Interviewer: How does a nanobody grip a surface where greasy helical side chains lie among acidic ones? It has to cover the former without stranding the charges of the latter. That is the problem posed by this phage protein from Lactobacillaceae.

The target sequence is: MSDDELLLILKTNLGISSTTRDTYLKPLLKSTRDELVNQKGIPVDDVTSEMFLVDLTAFRYRNRGEGVMPRNLAYRLHNLMIHRQGEQSRAASTDGGGD

The starting nanobody is: EVQLLESGGGLVQPGGSLRLSCAASGRYFMALTLAWFRQAPGKERELVSEIKITGTTTYADSVKGRFTISRDNSKNTLYLQMNSLKPEDTAVYYCNARYKSSSKASDYWGQGTLVTVSS

Predicted complex (target, then binder):
């Protein structure tokens, strides 16, 4: 999904129907994506990782970027990083067609 | 993983109405493109109607003006309102959900619900 499509899902998750928050939500979604991709090595390219991006962004919005990541989000992040490591350990690209 | 369960099928007379429901599991229902397909005996499965995450709907020509697709994201439920039913609408109706990521697409299917239109 594009960031515009993910923004729509994020706003639905937050119960927001207007565009008044978009000037905050768009950069927050983008910075959160950039952190996952560039700092955690998570490509954000499947339902599990894209929905994690949305849920983490929603958490950061509700908490103004403050607070400790909840256990359920920390667990999901850990599993995404383990899955990423498993993909790198396998040398074959054929695994990427498994949907 | 998305699980889909259809309900609301049955026997109805021509000109009658039915409302199909599809209950979905999972927290990302609002991210799914949803559709109804049907398969009549001896025929291939065909698209009946689709509703996207934007709310945009499409219909097969054979059902336009008679069928209405809708979704309720708060209840994780897809609906098909079928009015002015005809014998040719007799089929097993399937709920379909599709997720397309930047590199992958995933399809999920229900078990189906039988609709019989007969006098």
């Amino acid at each position: 999904m594009s960031d515009d499509e993910l923004l729509l899902i994020l706003k639905t998750n937050l119960g927001i129907s207007s565009t008044t928050r978009d000037t905050y939500l768009k950069p927050l979604l983008k910075s959160t994506r950039d952190e996952l991709v560039n700092q955690k090595g998570i490509p954000v390219d499947d339902v599990t990782s894209e929905m994690f991006l949305v849920d983490l962004t929603a958490f950061r919005y509700r908490n103004r970027g403050e607070g400790v990541m909840p256990r359920n989000l920390a667990y999901r992040l850990h599993n995404l990083m383990i899955h990423r490591q498993g993909e790198q350990s396998r040398a074959a690209s054929t695994d990427g067609g498994g949907d | 993983e998305v699980q889909l369960l259809e309900s609301g099928g049955g026997l109805v007379q021509p000109g009658g109405s039915l409302r199909l429901s599809c209950a979905a599991s999972g927290r990302y229902f609002m991210a799914l493109t949803l559709a109804w397909f049907r398969q009549a005996p001896g025929k291939e499965r065909e698209l009946v109607s689709e509703i996207k995450i934007t709310g945009t709907t499409t219909y097969a020509d054979s059902v336009k003006g008679r069928f209405t697709i809708s979704r309720d994201n708060s209840k994780n439920t897809l609906y098909l309102q079928m009015n002015s039913l005809k014998p040719e609408d007799t089929a097993v109706y399937y709920c379909n959900a599709r997720y397309k990521s930047s590199s992958k697409a995933s399809d999920y299917w229900g078990q189906g619900t039988l609709v019989t239109v007969s006098s």

Where do the two meet?

Designer: All the structures and outcomes here are computed, with none measured in a lab. Numbering is sequential along each chain, with no antibody scheme. The binder's CDR1 lies across the target's helical Ile9, Thr12, Val47 and Met51, and CDR2 meets target Glu5 and Leu8. CDR3 reaches the target's Met1, Glu50 and loop residues Asp45 and Asp46.

Interviewer: The first step edits the binder with Met30Tyr + Ala31Trp + Ser103Lys + Ser106Leu. How does it fare?

Designer: It scores above the start and becomes the best design so far. In CDR1, Tyr30 keeps methionine's contacts with target Ile9 and Thr12 and adds a hydrogen bond to Asn13. Ala31 touched only target Ile9 and Met51, whereas Trp31 also reaches Met1, Leu6, Glu50 and Val54. In CDR3, Lys103 bonds backbone to backbone with target Asp45, where serine also bonded, and Leu106 newly meets target Val47. Covering more hydrophobic surface plausibly helps, but the four edits share the credit.

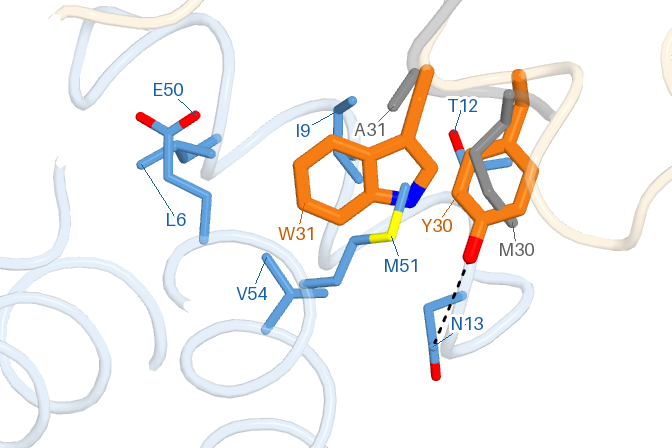
Ala31Trp and Met30Tyr near target Ile9, Asn13 and Met51, with old side chains gray, new ones orange and target residues blue. Throughout, dashed lines are the polar contacts of just the one model drawn; the description keeps to bonds found in a majority of the models.

Interviewer: What about Ser102Gly in CDR3?

Designer: The calculation is indifferent, so serine stays. Both residues merely graze target Met1 and Asp45, which suggests the serine side chain contributes little in this design.

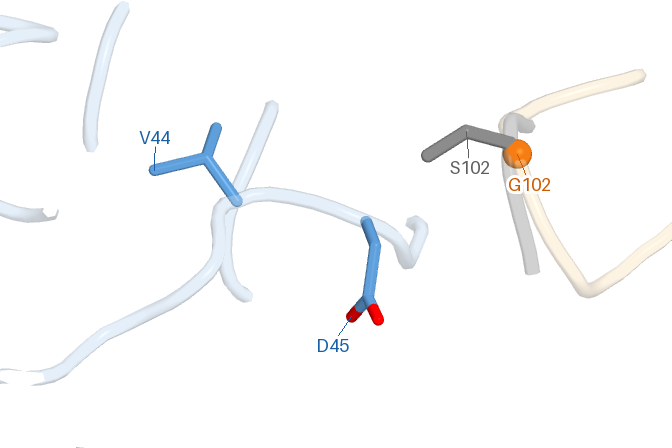
Ser102Gly beside target Val44 and Asp45.

Interviewer: And Lys103Tyr, next door?

Designer: That is disfavored, and lysine stays. Lys103 lies against target Asp45 and shares a backbone hydrogen bond with it, while the tyrosine variant has no reliable placement. A flexible, positive side chain probably suits this acidic loop better than a bulky ring.

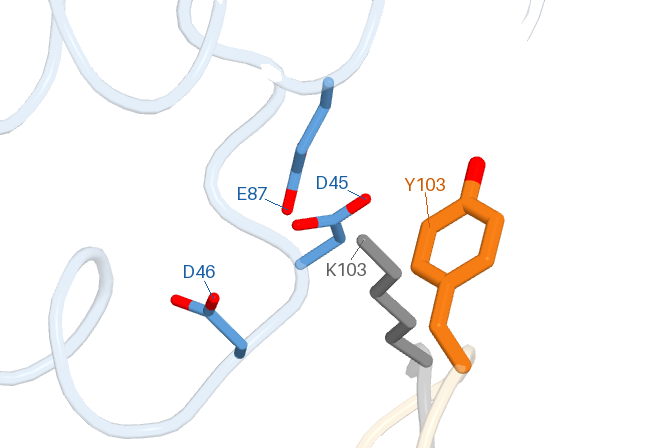
Lys103Tyr with target Asp45, Asp46 and Glu87.

Interviewer: How does Tyr28Asn + Leu106Tyr do?

Designer: It scores far below the best design so far and is dropped. In CDR1, Tyr28 rests on target Met51 and hydrogen-bonds to Asp55, while Leu106 touches target Val47. The variant's pose is uncertain. Asparagine may be too short to do both of tyrosine's jobs, but either edit could be responsible.

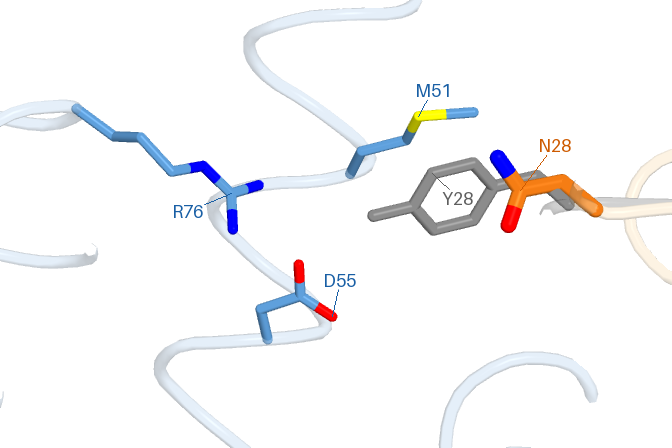
Tyr28Asn with target Met51, Asp55 and Arg76.

Interviewer: What happens with Lys104Thr?

Designer: It is predicted to stabilize the complex and is carried forward. This CDR3 lysine had no consistent partner, whereas threonine settles against target Val47. A short, branched side chain with a methyl group seems to fit beside valine better than a long charged one.

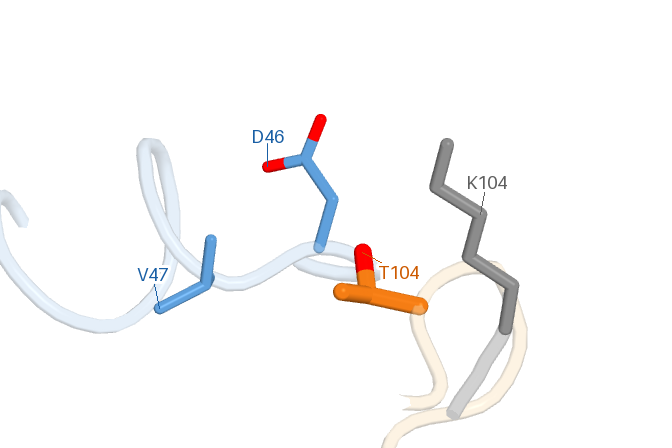
Lys104Thr beside target Asp46 and Val47.

Interviewer: Next is Tyr28Phe + Tyr99Gln + Ser101Leu + Ser102Asp.

Designer: The calculation strongly disfavors it, so the threonine design stands. Besides Tyr28's contact with target Met51, this disturbs much of CDR3. Tyr99 touches target Met1 and Val47 and hydrogen-bonds to Glu50 and the Val47 backbone, and both serines bond to the backbone of target Asp45. No dependable pose emerges. Losing those hydroxyls and placing an acid near an acidic loop are both plausible costs.

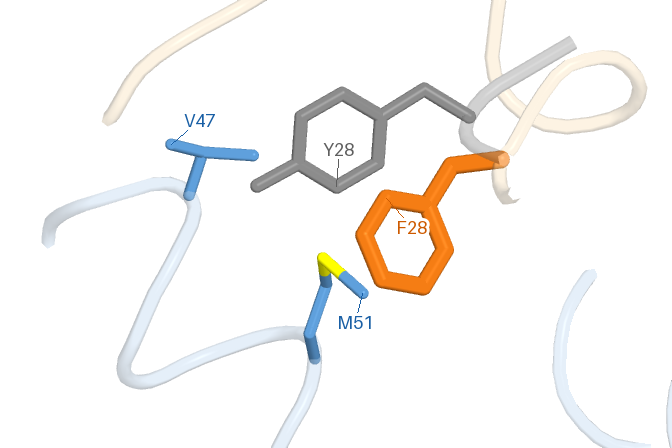
Tyr28Phe near target Val47 and Met51, with the variant laid onto the earlier design's pose.

Interviewer: And Tyr28Ser + Tyr30His?

Designer: That pair is predicted to destabilize the complex greatly, and both tyrosines stay. They cover target Met51, Ile9 and Thr12. Smaller, more polar replacements would presumably cover less, though the variant cannot be placed well enough to tell.

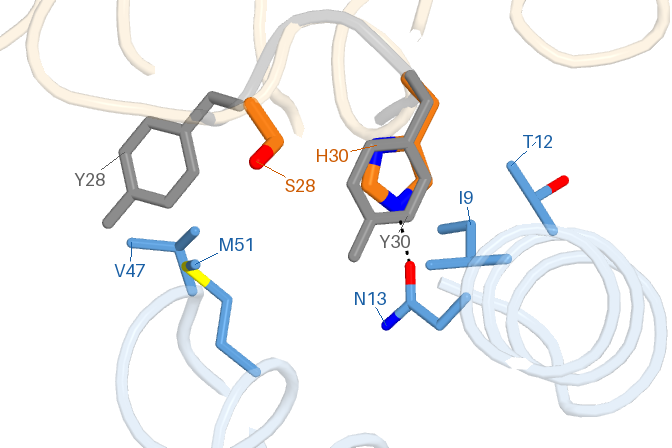
Tyr30His and Tyr28Ser with target Ile9, Thr12, Asn13, Val47 and Met51.

Interviewer: What does Tyr30Val do by itself?

Designer: It scores below the best design so far and is set aside. Tyrosine spans target Ile9 and Thr12, but valine keeps only Thr12. I infer that hydrophobicity alone is insufficient here, and that the side chain needs reach.

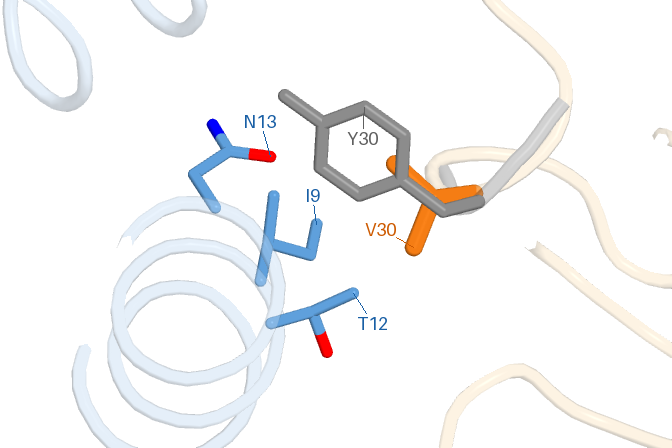
Tyr30Val with target Ile9, Thr12 and Asn13.

Interviewer: Then Tyr30Trp + Thr54Pro + Ser101Thr + Ser102Lys?

Designer: It is heavily disfavored, and none of it is kept. The edits alter the binder's contacts with target Ile9 and Thr12, CDR2's contact with target Leu8, and both serine bonds to target Asp45. Proline could distort CDR2, or the larger side chains could crowd their sites. Without a trustworthy pose, the cause stays open.

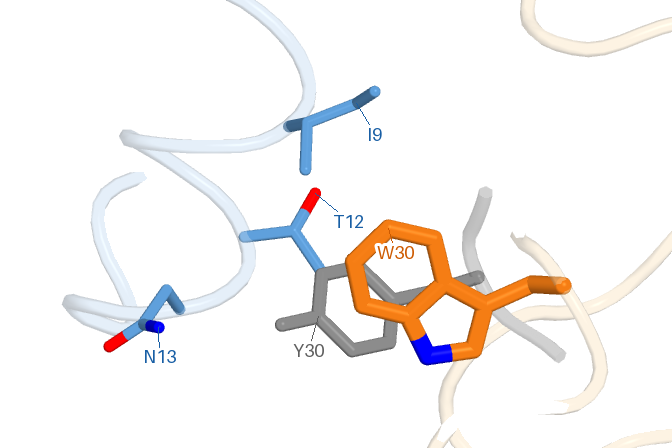
Tyr30Trp with target Ile9, Thr12 and Asn13.

Interviewer: How about Asp107Glu?

Designer: It scores about level, and aspartate remains. Neither acid at this CDR3 position makes lasting contact with the target, so an extra methylene has little to affect.

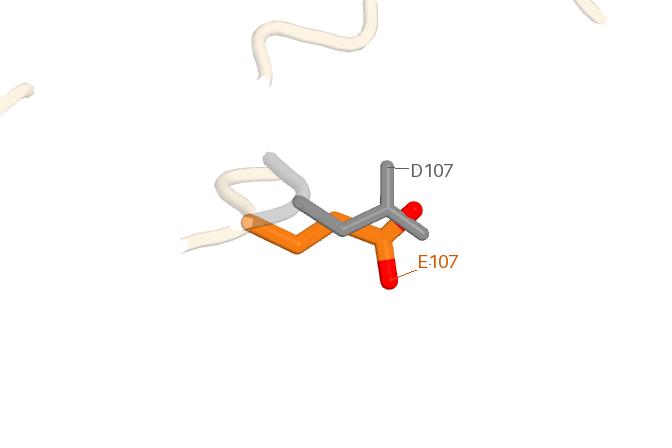
Asp107Glu, with no target residue close enough to be drawn.

Interviewer: And Thr54Val in CDR2?

Designer: The calculation disfavors it, so threonine stays. Valine swaps a hydroxyl for a methyl, yet both residues sit against target Leu8. The contacts don't explain the loss.

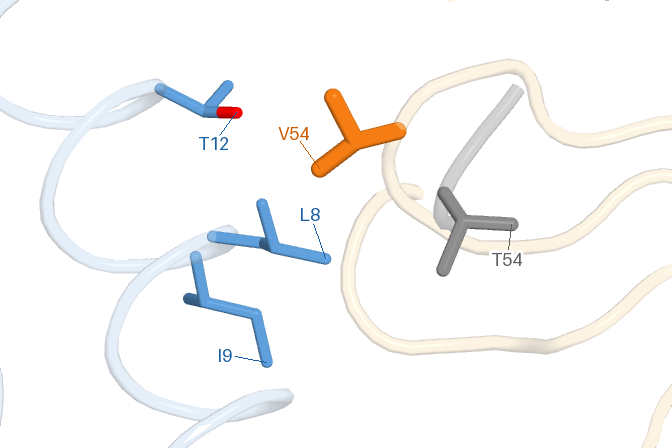
Thr54Val with target Leu8, Ile9 and Thr12.

Interviewer: What of Thr54Asp + Ser102Arg?

Designer: This step is favored and gives the new best design so far. Asp54 only brushes target Leu8, where threonine made fuller contact. Arg102 trades serine's bond to the backbone of target Asp45 for side-chain contact and a salt bridge with that residue. Charge pairing is an appealing explanation, but neither edit appears alone, so I can't separate them.

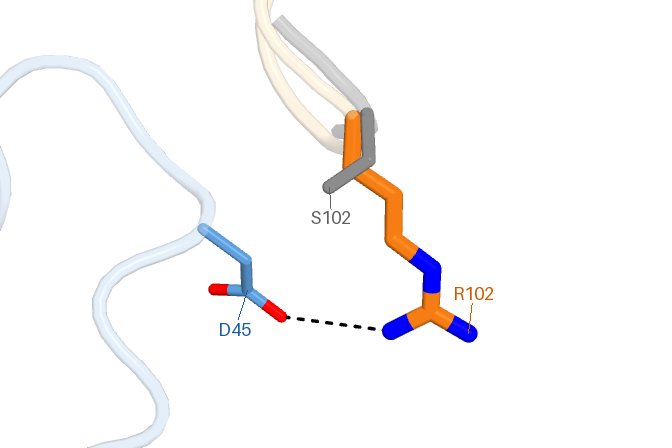
Ser102Arg beside target Asp45.

Interviewer: Now Tyr30Pro + Tyr99Asp + Lys100Asn + Thr104Val.

Designer: It scores far lower, has no convincing pose and is discarded. Tyr30 had covered target Ile9, Thr12 and Asn13, while Lys100 hardly reached target Met1. Asp99 would put an acid where tyrosine bonds to target Glu50. Val104 lacks the hydroxyl of Thr104, which in the best design so far touches target Asp46 and Val47 and bonds to the Val47 backbone. Several losses may add up.

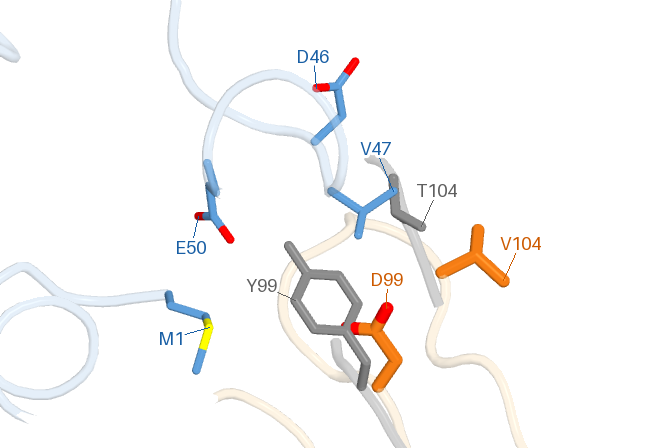
Tyr99Asp and Thr104Val near target Met1, Asp46, Val47 and Glu50, with the variant laid onto the earlier design's pose.

Interviewer: And Arg27Leu + Tyr99Arg + Ser101Asn + Thr104Tyr?

Designer: The prediction is for a much less stable complex, so these edits go too. CDR1's Arg27 forms a salt bridge with target Asp55, although it also sits near the like-charged Arg76. Leucine removes both attraction and repulsion. The other edits replace CDR3 residues that bond to target Glu50, Asp45 and Val47. The resulting arrangement is too uncertain to single one out.

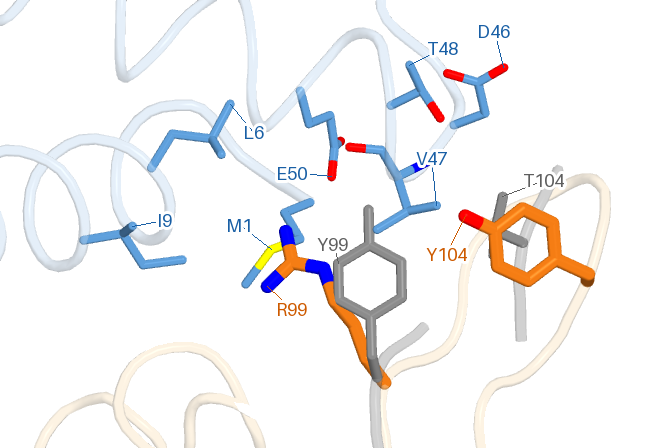
Tyr99Arg and Thr104Tyr near target Met1, Asp46, Val47 and Glu50, with the variant laid onto the earlier design's pose.

Interviewer: What does Leu32Tyr bring?

Designer: It scores above the best design so far and takes its place. This CDR1 leucine had no persistent target contact, and tyrosine just skims target Met51. Elsewhere, the binder's Lys103 gains contact with target Asp46. The benefit may be indirect, through how the loops sit, since the ring's own contact explains little.

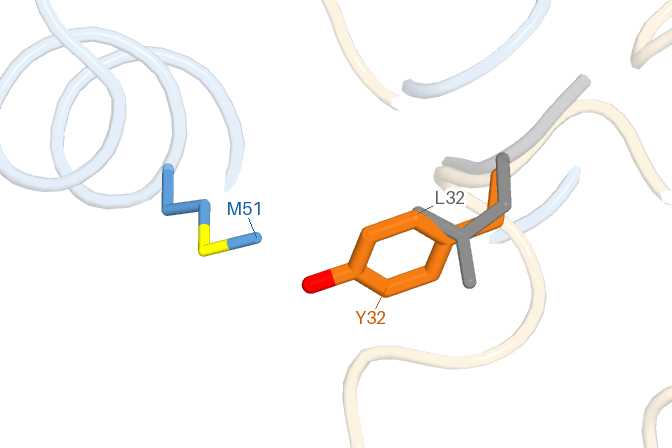
Leu32Tyr near target Met51.

Interviewer: How does Tyr28Ile + Tyr99Lys + Lys103Arg + Leu106Phe compare?

Designer: It is strongly disfavored and not adopted. Isoleucine cannot make Tyr28's hydrogen bonds to target Asp55 and Arg76, and Lys99 lacks the ring that rests on target Met1 and Val47. Arg103 keeps the charge that pairs with target Asp45, while Phe106 adds bulk by target Val47. With the pose unresolved, those two milder swaps can't be judged separately.

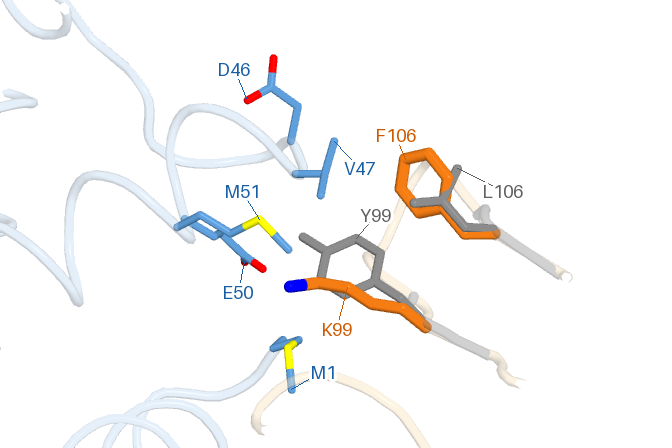
Tyr99Lys and Leu106Phe near target Met1, Val47, Glu50 and Met51, with the variant laid onto the earlier design's pose.

Interviewer: And Ile53Trp + Tyr99His?

Designer: That falls far below the best design so far, which stays. CDR2's Ile53 fits against target Glu5 and Ile9, where tryptophan may be too large. Histidine keeps a ring at binder position 99 but may not reach target Glu50. Both ideas are conjecture, as the variant finds no well-defined position.

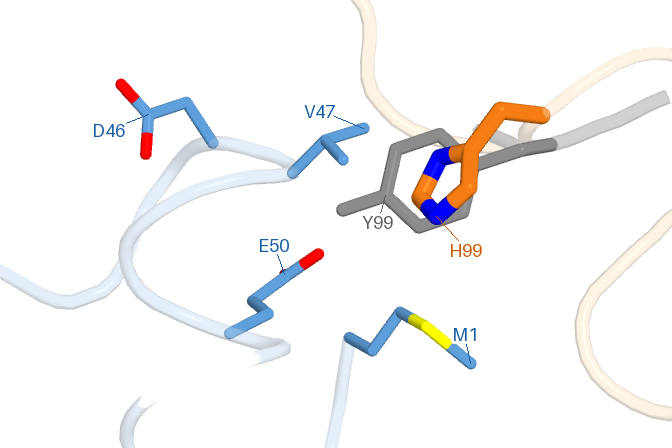
Tyr99His with target Met1, Asp46, Val47 and Glu50.

Interviewer: What about Tyr28Glu alone?

Designer: It is predicted to destabilize the complex severely, so tyrosine is retained. Tyr28 covers target Met51 and bonds to Asp55 and Arg76, whereas glutamate holds no regular contact at all. An acid could in principle pair with that arginine, but it would also face the aspartate and cover methionine poorly. This isolates position 28 as important.

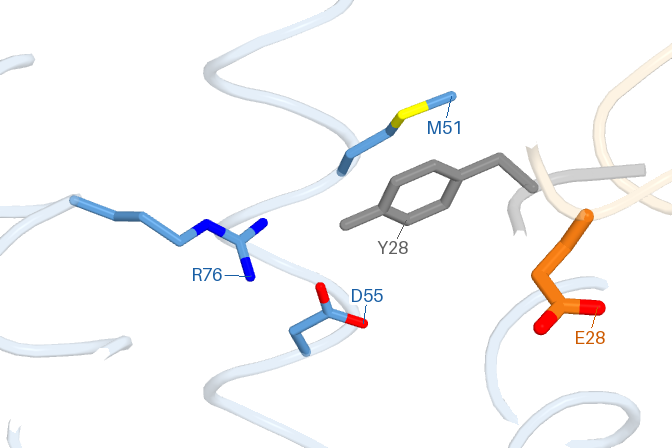
Tyr28Glu with target Met51, Asp55 and Arg76.

Interviewer: And Ser101Arg?

Designer: The calculation disfavors it by a wide margin, and serine stays. Arginine touches target Met1 instead of bonding to the Asp45 backbone. The damage spreads, too: binder Tyr99 loses its bond to the backbone of target Val47, and binder Lys103 loses its backbone bond to target Asp45 and its contact with Asp46. A small residue here apparently lets CDR3 sit close, and positive charge doesn't compensate.

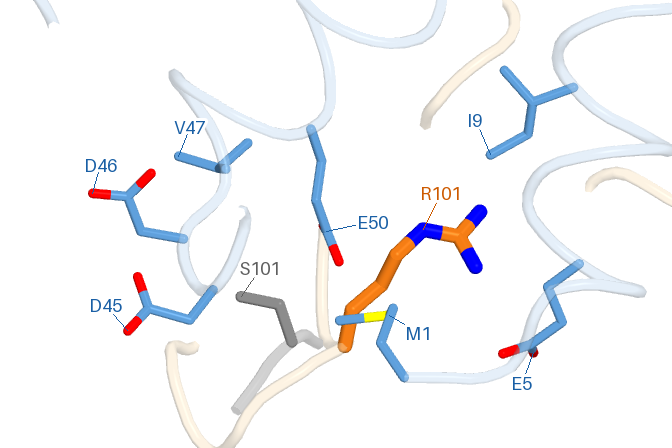
Ser101Arg with target Met1, Asp45, Asp46, Val47 and Glu50.

Interviewer: Which design comes out best overall?

Designer: The one carrying Met30Tyr + Ala31Trp + Leu32Tyr + Thr54Asp + Ser102Arg + Ser103Lys + Lys104Thr + Ser106Leu. It scores far above the start, with a confidently predicted interface, though real binding is unknown.

Its sequence is: EVQLLESGGGLVQPGGSLRLSCAASGRYFYWYTLAWFRQAPGKERELVSEIKIDGTTTYADSVKGRFTISRDNSKNTLYLQMNSLKPEDTAVYYCNARYKSRKTALDYWGQGTLVTVSS

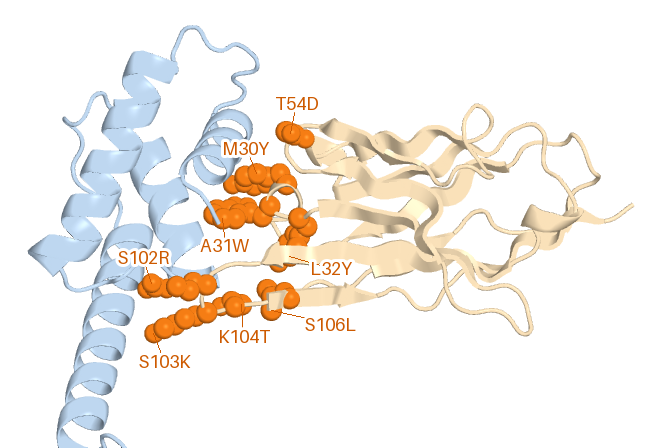
The whole final complex, with the target pale blue, the binder pale orange and side chains that differ from the start as orange spheres.

Interviewer: So what does this target want from a binder?

Designer: The predictions favor aromatic cover for its helices, with polar groups meeting the charges around them. That means binder Tyr28 over target Met51, bonding to Asp55 and Arg76; Tyr30 reaching target Ile9 through Asn13; and Trp31 across the patch around target Leu6, Ile9 and Val54. Binder Tyr99 links target Met1, Val47 and Glu50, and every variant replacing it scores far lower, though always with other edits. Binder Tyr32 seems to help indirectly.

At the acidic loop, they favor a small hydrogen-bonding Ser101, positive side chains at binder positions 102 and 103 beside target Asp45, and compact Thr104 with Leu106 against target Val47. They argue against an acid at binder position 28, valine at 30 or 54, tyrosine at 103 and arginine at 101. Positive charge appears useful only where it fits without disturbing CDR3's hydrogen bonds to the target's backbone.